Side-chain requirements of a minibinder against a Marinobacter DUF2384 protein

The helical site on this DUF2384 domain-containing protein from Marinobacter posed a mixed chemical problem. Small and aliphatic residues lay among polar and charged ones, so a binder had to cover nonpolar surface while accommodating the groups around it. All structures and binding effects described here were computed and would need experimental confirmation.

Target sequence: MNHAPGETTIEQHRAGLKAAIRILQAWGIEGPDQARILNIDQALVDAPETIDTTAQSQLTKISYLLNIHASLKELFQNPENHSGFMMSINQNPPYYGQRPLDFVLTGKLEAIKEVFESLELLKYGQ

Starting binder sequence: MAFEEYFNSEDPEEAEKLAKEFGIFMLEGVLDSLDSLDFSEEEQKELRKIAEKRIKELKEELKEM

This is the structural model for those sequences.
Amino acid sequence: MNHAPGETTIEQHRAGLKAAIRILQAWGIEGPDQARILNIDQALVDAPETIDTTAQSQLTKISYLLNIHASLKELFQNPENHSGFMMSINQNPPYYGQRPLDFVLTGKLEAIKEVFESLELLKYGQ
Amino acid sequence: MAFEEYFNSEDPEEAEKLAKEFGIFMLEGVLDSLDSLDFSEEEQKELRKIAEKRIKELKEELKEM
Repeated sequence: MNHAPGETTIEQHRAGLKAAIRILQAWGIEGPDQARILNIDQALVDAPETIDTTAQSQLTKISYLLNIHASLKELFQNPENHSGFMMSINQNPPYYGQRPLDFVLTGKLEAIKEVFESLELLKYGQ
Repeated sequence: MAFEEYFNSEDPEEAEKLAKEFGIFMLEGVLDSLDSLDFSEEEQKELRKIAEKRIKELKEELKEM
């Protein structure tokens, strides 16, 4: 009982969820896959403002998706290259011939986190 | 961000700090995304207001810990 959802926490969750849904849409992911990836009912994809509970695993995925998008914006000035990066076969670690989008499509937090971490390496590493 | 550390922390105060830092991390992601997603101008304004207000609150709370 160290943390209970409050109205502010729910509002924060709704804001993040709305943005994450739009990010997945921008990457060309359809509604059923959006629901599966985010681990929410399809009804919540269609009306994210109606969510009235929080789950930390959902919040973690939302956070990584938002920050993948933010990193793409920092790396690529042309918006076409945001979805282009996600949809293109990538030979570099961790992808080894898969698309970054394929990692997100697994719906697994560890795979989504790998995409984020690879982008952070591109921003700050060589 | 160390969200996994939040779930694994045995220290309640450290767990609370990590939860607040995670909240800031997520909300900064919202702010950074607003101008590149298919939101109306009114939706962008509302989401920015929510995110900025909450980030300010969390930073103040962290400063007092």

The 65-residue, three-helix binder served as the first lead. Each mutant was built from the current lead and compared with it, and all mutations were in the binder.

The first mutant changed Phe7 to Trp in helix 1, where Phe7 rested against target Gln56. The mutation was predicted to be neutral for binding. Trp7 found no lasting partner and binder Phe22 lost target Thr60, suggesting that both contacts were dispensable.

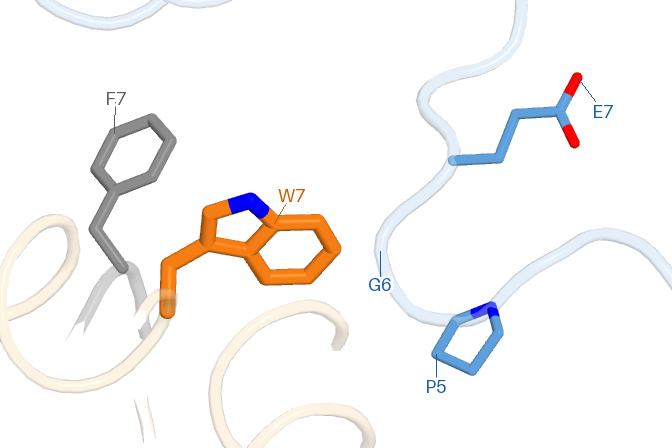
Phe7 to Trp near target Pro5, Gly6 and Glu7, with the old binder overlaid on the new pose (old side chain gray, new orange, target residues blue). Here and below, any dashes link polar atoms that lie close in one sampled model; the text goes by what most predictions agree on, which may be fewer bonds.

Tyr6 to Phe was combined with Phe7 to Ile. Of the two original residues, only Phe7 engaged the target, at Gln56. The modelled grip was about the same. Neither replacement kept a contact, and binder Phe22 lost target Leu59. Position 7 again appeared to contribute little.

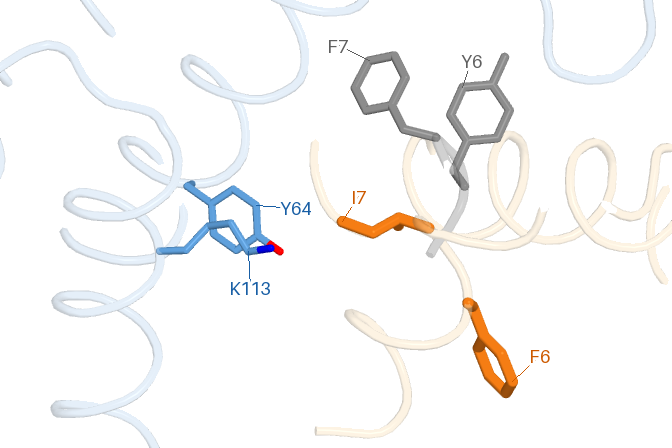
Tyr6 to Phe and Phe7 to Ile with target Tyr64 and Lys113, the old binder overlaid on the new pose.

Ser36 to Tyr altered a loop residue that hydrogen-bonded to target His69 and lay against Lys73. The computed verdict was essentially unchanged binding. However, the mutant could not be placed reliably, so the fit of the larger ring remained uncertain.

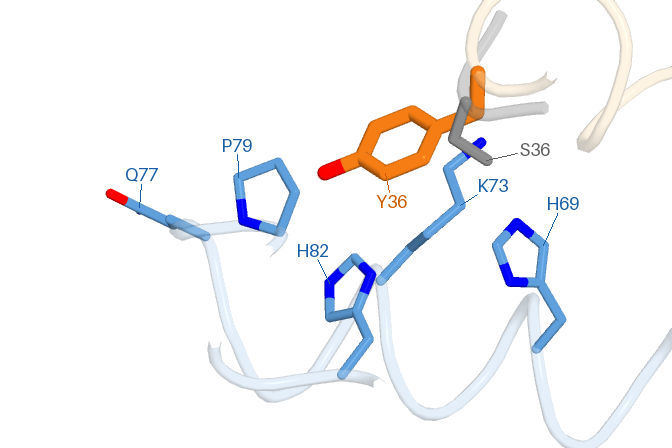
Ser36 to Tyr with target His69, Lys73 and His82.

Asp35 to Gln in the loop was paired with Glu43 to Lys in helix 3. The original acids formed salt bridges with target Lys73 and Arg22, respectively. The predicted association was weaker than in the current lead. No dependable pose emerged, but removing two acids and adding a positive charge plausibly suited these basic partners poorly.

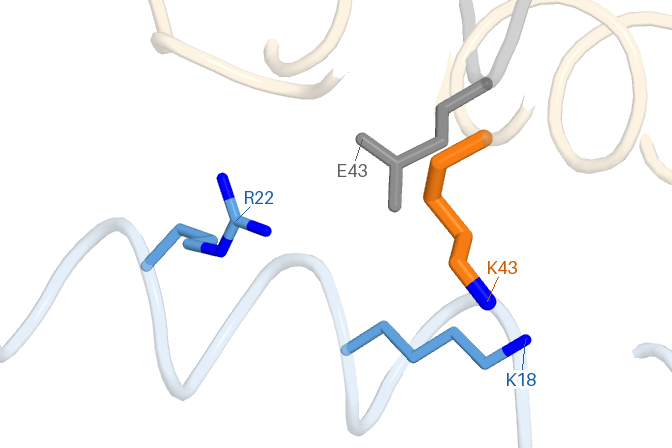
Glu43 to Lys with target Lys18 and Arg22.

Phe25 to Ile and Leu27 to Phe both fell in helix 2. Phe25 contacted target Ser63, Asn67 and Phe116, and Leu27 contacted Gln12. The prediction was for a comparable binder. Ile25 only grazed Asn67, whereas Phe27 reached Thr8 as well as Gln12, and binder Phe3 and Glu4 gained hydrogen bonds to target Tyr64. Gains and losses may have cancelled, and the starting design remained the current lead.

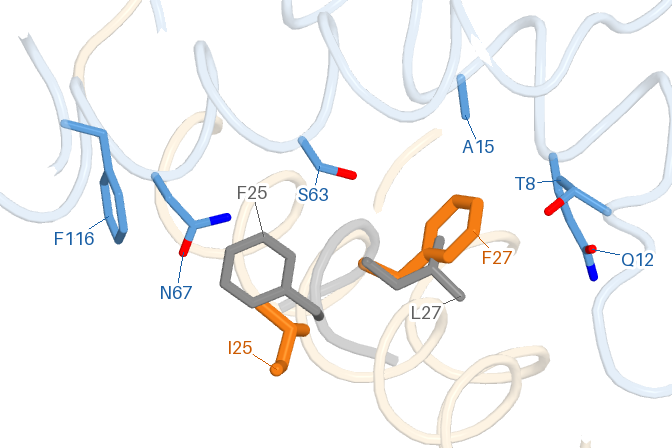
Phe25 to Ile and Leu27 to Phe with target Thr8, Gln12, Ser63, Asn67 and Phe116.

Phe3 to Tyr was tested with Met26 to Phe. Phe3, in helix 1, had no persistent contact, while Met26, in helix 2, touched target Gln12, Ile62 and Ser63. The pair was predicted to be strongly favorable for binding and became the current lead. Tyr3 lay against target Thr60, Ser63 and Tyr64 and hydrogen-bonded to Ser63 and Asn67. Phe26 kept the methionine's partners and added Gly16 and Leu59. Its flat ring probably filled space beside the glycine, although this comparison could not apportion the gain.

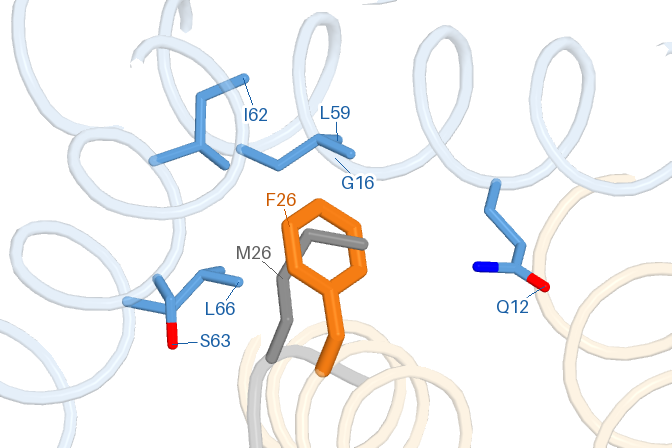
Met26 to Phe with target Gln12, Gly16, Leu59, Ile62 and Ser63.

Phe26 to Ile replaced that ring, and Gly29 to Ala enlarged a nearby residue that brushed target Leu66. This mutant was modelled to grip the target less well. Ala29 settled against Leu66, but Ile26 retained only Leu59 and Ser63. The shorter, branched side chain seemed unable to span the patch.

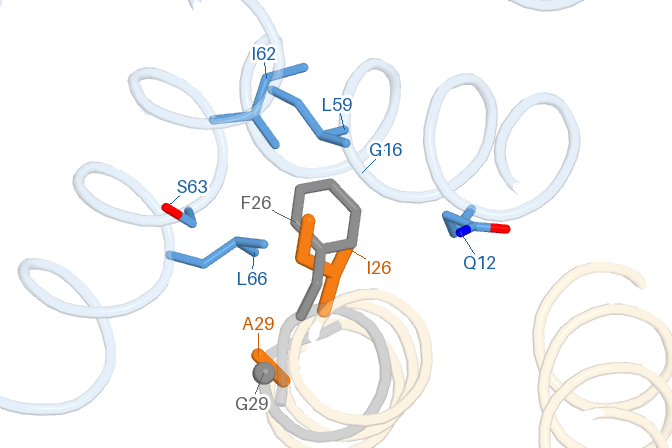
Phe26 to Ile and Gly29 to Ala with target Gly16, Leu59, Ser63 and Leu66.

Leu37 to Met was combined with Arg54 to His. Leu37, in the loop, nestled among target Ala19, Arg22, Ile23 and His69, while Arg54, in helix 3, touched Thr8. The computed verdict was greatly reduced binding. His54 still met Thr8, but Met37 disengaged and the binder shifted. Losing the leucine's close fit was the likelier cause, though it was not tested alone.

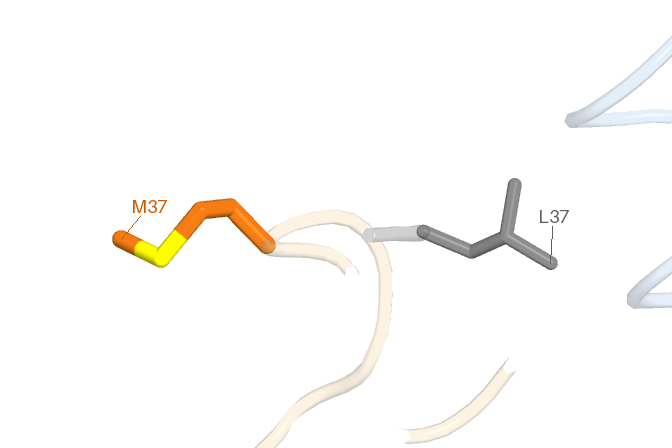
Leu37 to Met, with the old binder overlaid on the new pose and no target residue near enough to draw.

Ser33 to Ala in helix 2 accompanied Ile50 to Phe in helix 3. Ser33 skimmed target Ala19, Leu66 and His69, and Ile50 touched Glu11. The predicted association was about as strong as in the current lead, which was retained. Ala33 remained marginal, while Phe50 covered Glu11, Gln12 and Ala15. That gain may have been offset in the loop, where binder Leu37 lost target Ala19, Phe39 lost Lys18, and Asp38 lost its backbone hydrogen bond to Arg22.

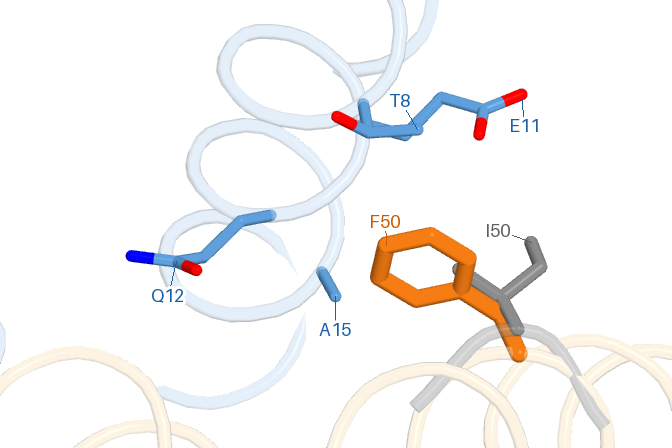
Ile50 to Phe with target Glu11, Gln12 and Ala15.

Ala2 to Arg changed an N-terminal residue with no regular target partner. Modelling indicated a probably neutral change. Arg2 also stayed unengaged, consistent with a position outside the interface.

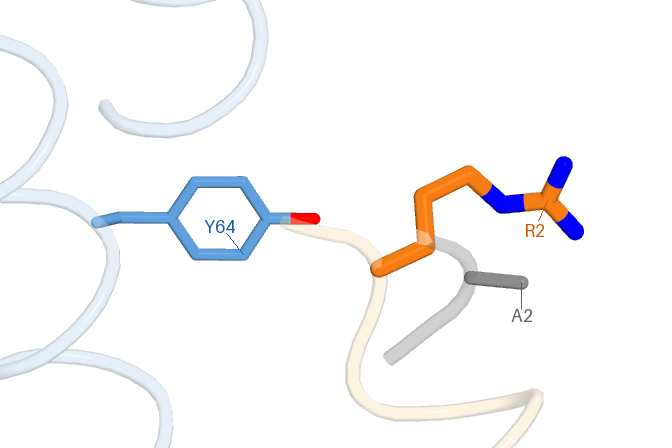
Ala2 to Arg with target Tyr64.

Tyr3 to Lys was paired with Phe26 to Ile, replacing the rings that met the target around Tyr64 and Gly16, respectively. The combination was predicted to be unfavorable for binding. Lys3 held no contact and Ile26 kept only Ser63. Lost aromatic coverage at either position could have been responsible.

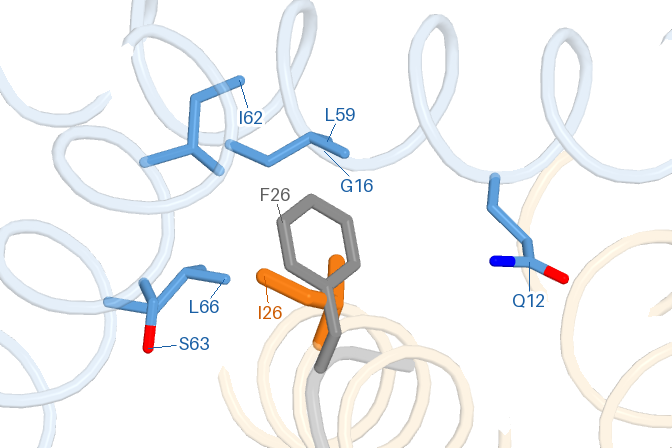
Phe26 to Ile with target Gln12, Gly16, Leu59, Ile62 and Ser63.

Phe25 to Leu was tested with Glu43 to Arg. Phe25 leaned on target Asn67, and Glu43 paired with Arg22. The modelled grip was far worse. The binder adopted a different pose, with Leu25 making only glancing contacts and Arg43 no lasting ones. Repulsion from Arg22 was a plausible cause, since both mutants with a base at position 43 fared poorly, though each carried another mutation.

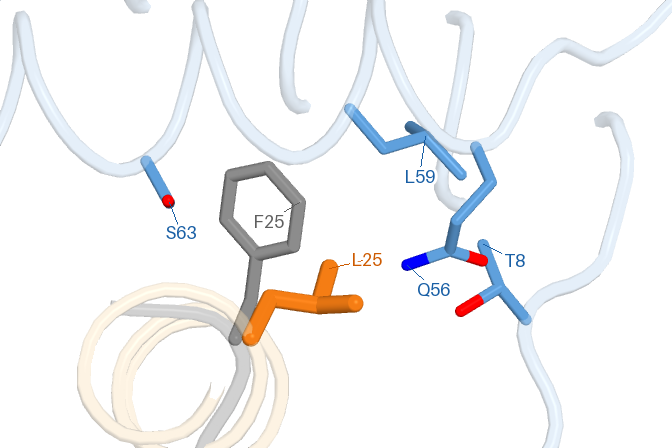
Phe25 to Leu with target Thr8, Gln56, Leu59 and Ser63, the old binder overlaid on the new pose.

Gln44 to Glu was combined with Ile50 to Phe, both in helix 3. Gln44 stood clear of the target, while Ile50 touched Glu11. The computed verdict was improved binding, and this mutant became the current lead. Phe50 again covered Glu11, Gln12 and Ala15, this time with the loop contacts intact. Glu44 had no direct partner, but its charge may have complemented the target's basic residues. Since Phe50 had given no net gain alongside Ala33, neither mutation could be credited alone.

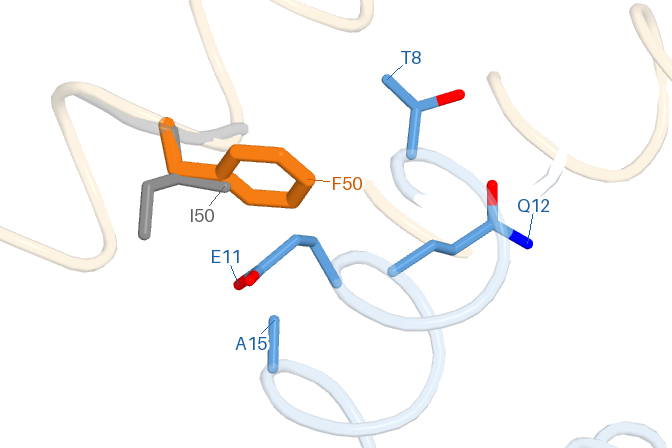
Ile50 to Phe with target Thr8, Glu11, Gln12 and Ala15.

Tyr3 to Phe restored the original residue, replacing a side chain that touched target Thr60, Ser63 and Tyr64 and hydrogen-bonded to Ser63 and Asn67. The predicted association was stronger than in the current lead, and the mutation was carried forward. Phe3 contacted Ser63, Tyr64, Asn67 and Phe116, and both its backbone and binder Glu4 hydrogen-bonded to Tyr64. Binder Phe26 also reached target Leu66. Without the hydroxyl, the ring apparently seated better, which suggested that Phe26 had driven the earlier joint gain.

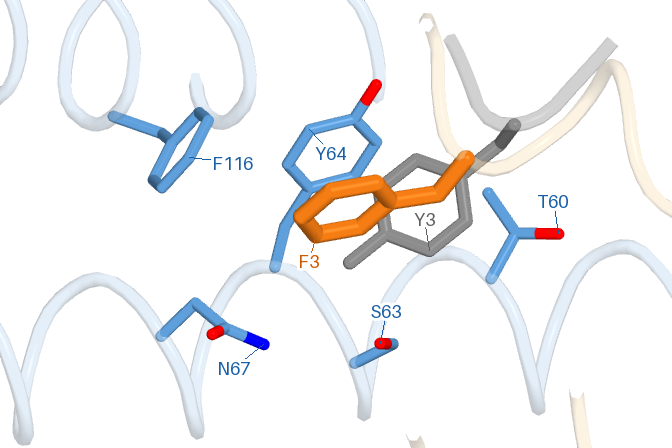
Tyr3 to Phe with target Ser63, Tyr64, Asn67 and Phe116.

Glu4 to Gln was paired with Gly23 to Ala. Glu4 hydrogen-bonded to target Tyr64 and formed a salt bridge with Lys113, despite lying near Glu110. Gly23, in helix 2, brushed target Gln12. The prediction was for a poorer binder. Ala23 still only brushed Gln12, but Gln4 disengaged, and binder Phe3 lost both target Phe116 and its backbone bond to Tyr64. The acid had probably helped hold helix 1 in place.

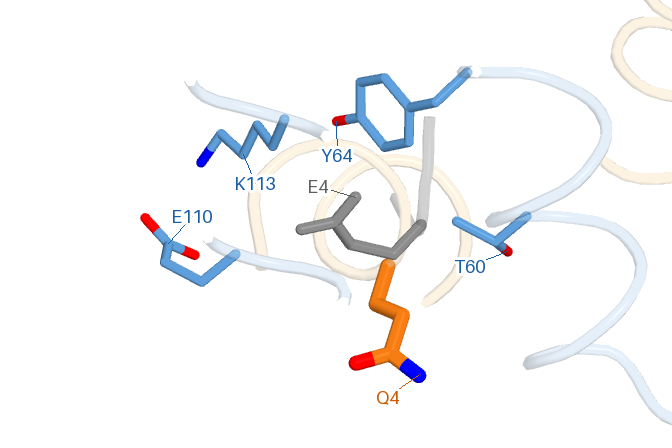
Glu4 to Gln with target Tyr64, Glu110 and Lys113.

Phe3 to Asp and Leu37 to Val replaced the ring beside target Tyr64 and Phe116 and the leucine among Ala19, Arg22, Ile23 and His69. The pair was predicted to be strongly unfavorable for binding. Asp3 merely skimmed Thr60 and Tyr64, and Val37 retained only Arg22 and Ile23. Both substitutions probably left nonpolar surface uncovered.

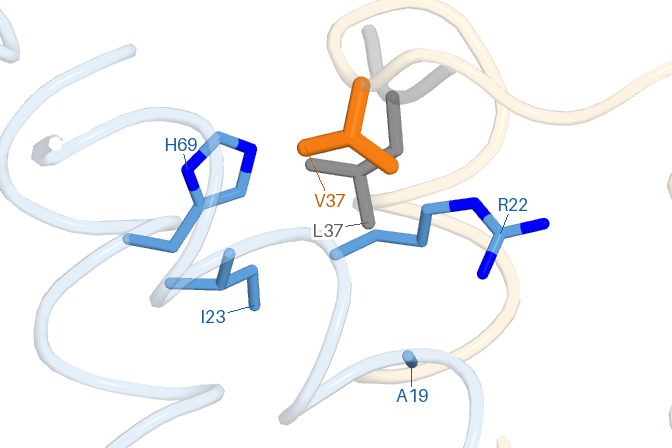
Leu37 to Val with target Ala19, Arg22, Ile23 and His69.

The best design overall carried Met26 to Phe, Gln44 to Glu and Ile50 to Phe. Its interface was modelled with confidence, and its predicted binding far exceeded that of the starting design.

Final binder sequence: MAFEEYFNSEDPEEAEKLAKEFGIFFLEGVLDSLDSLDFSEEEEKELRKFAEKRIKELKEELKEM

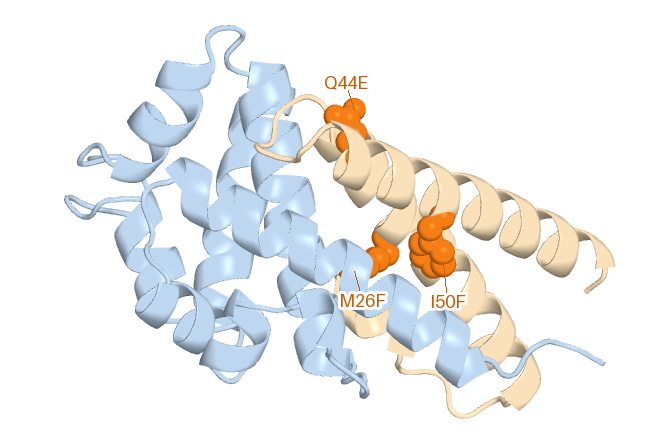
The final complex, with the target pale blue, the binder pale orange and side chains differing from the start as orange spheres.

Taken together, the predictions favored three hydrophobic anchors on the binder: Phe26 over target Gly16, Leu59 and Ile62, Phe3 against Tyr64 and Phe116, and Leu37 beside Ala19 and Ile23. Phe50 near target Ala15 was a less certain asset. They also favored acids at binder positions 4, 35 and 43, facing target Lys113, Lys73 and Arg22, while positions 2, 6 and 7 appeared tolerant. The changes to avoid, inferred mostly from paired mutations, were Ile at 26, Met or Val at 37, a charge at 3, and neutralizing or reversing those acids.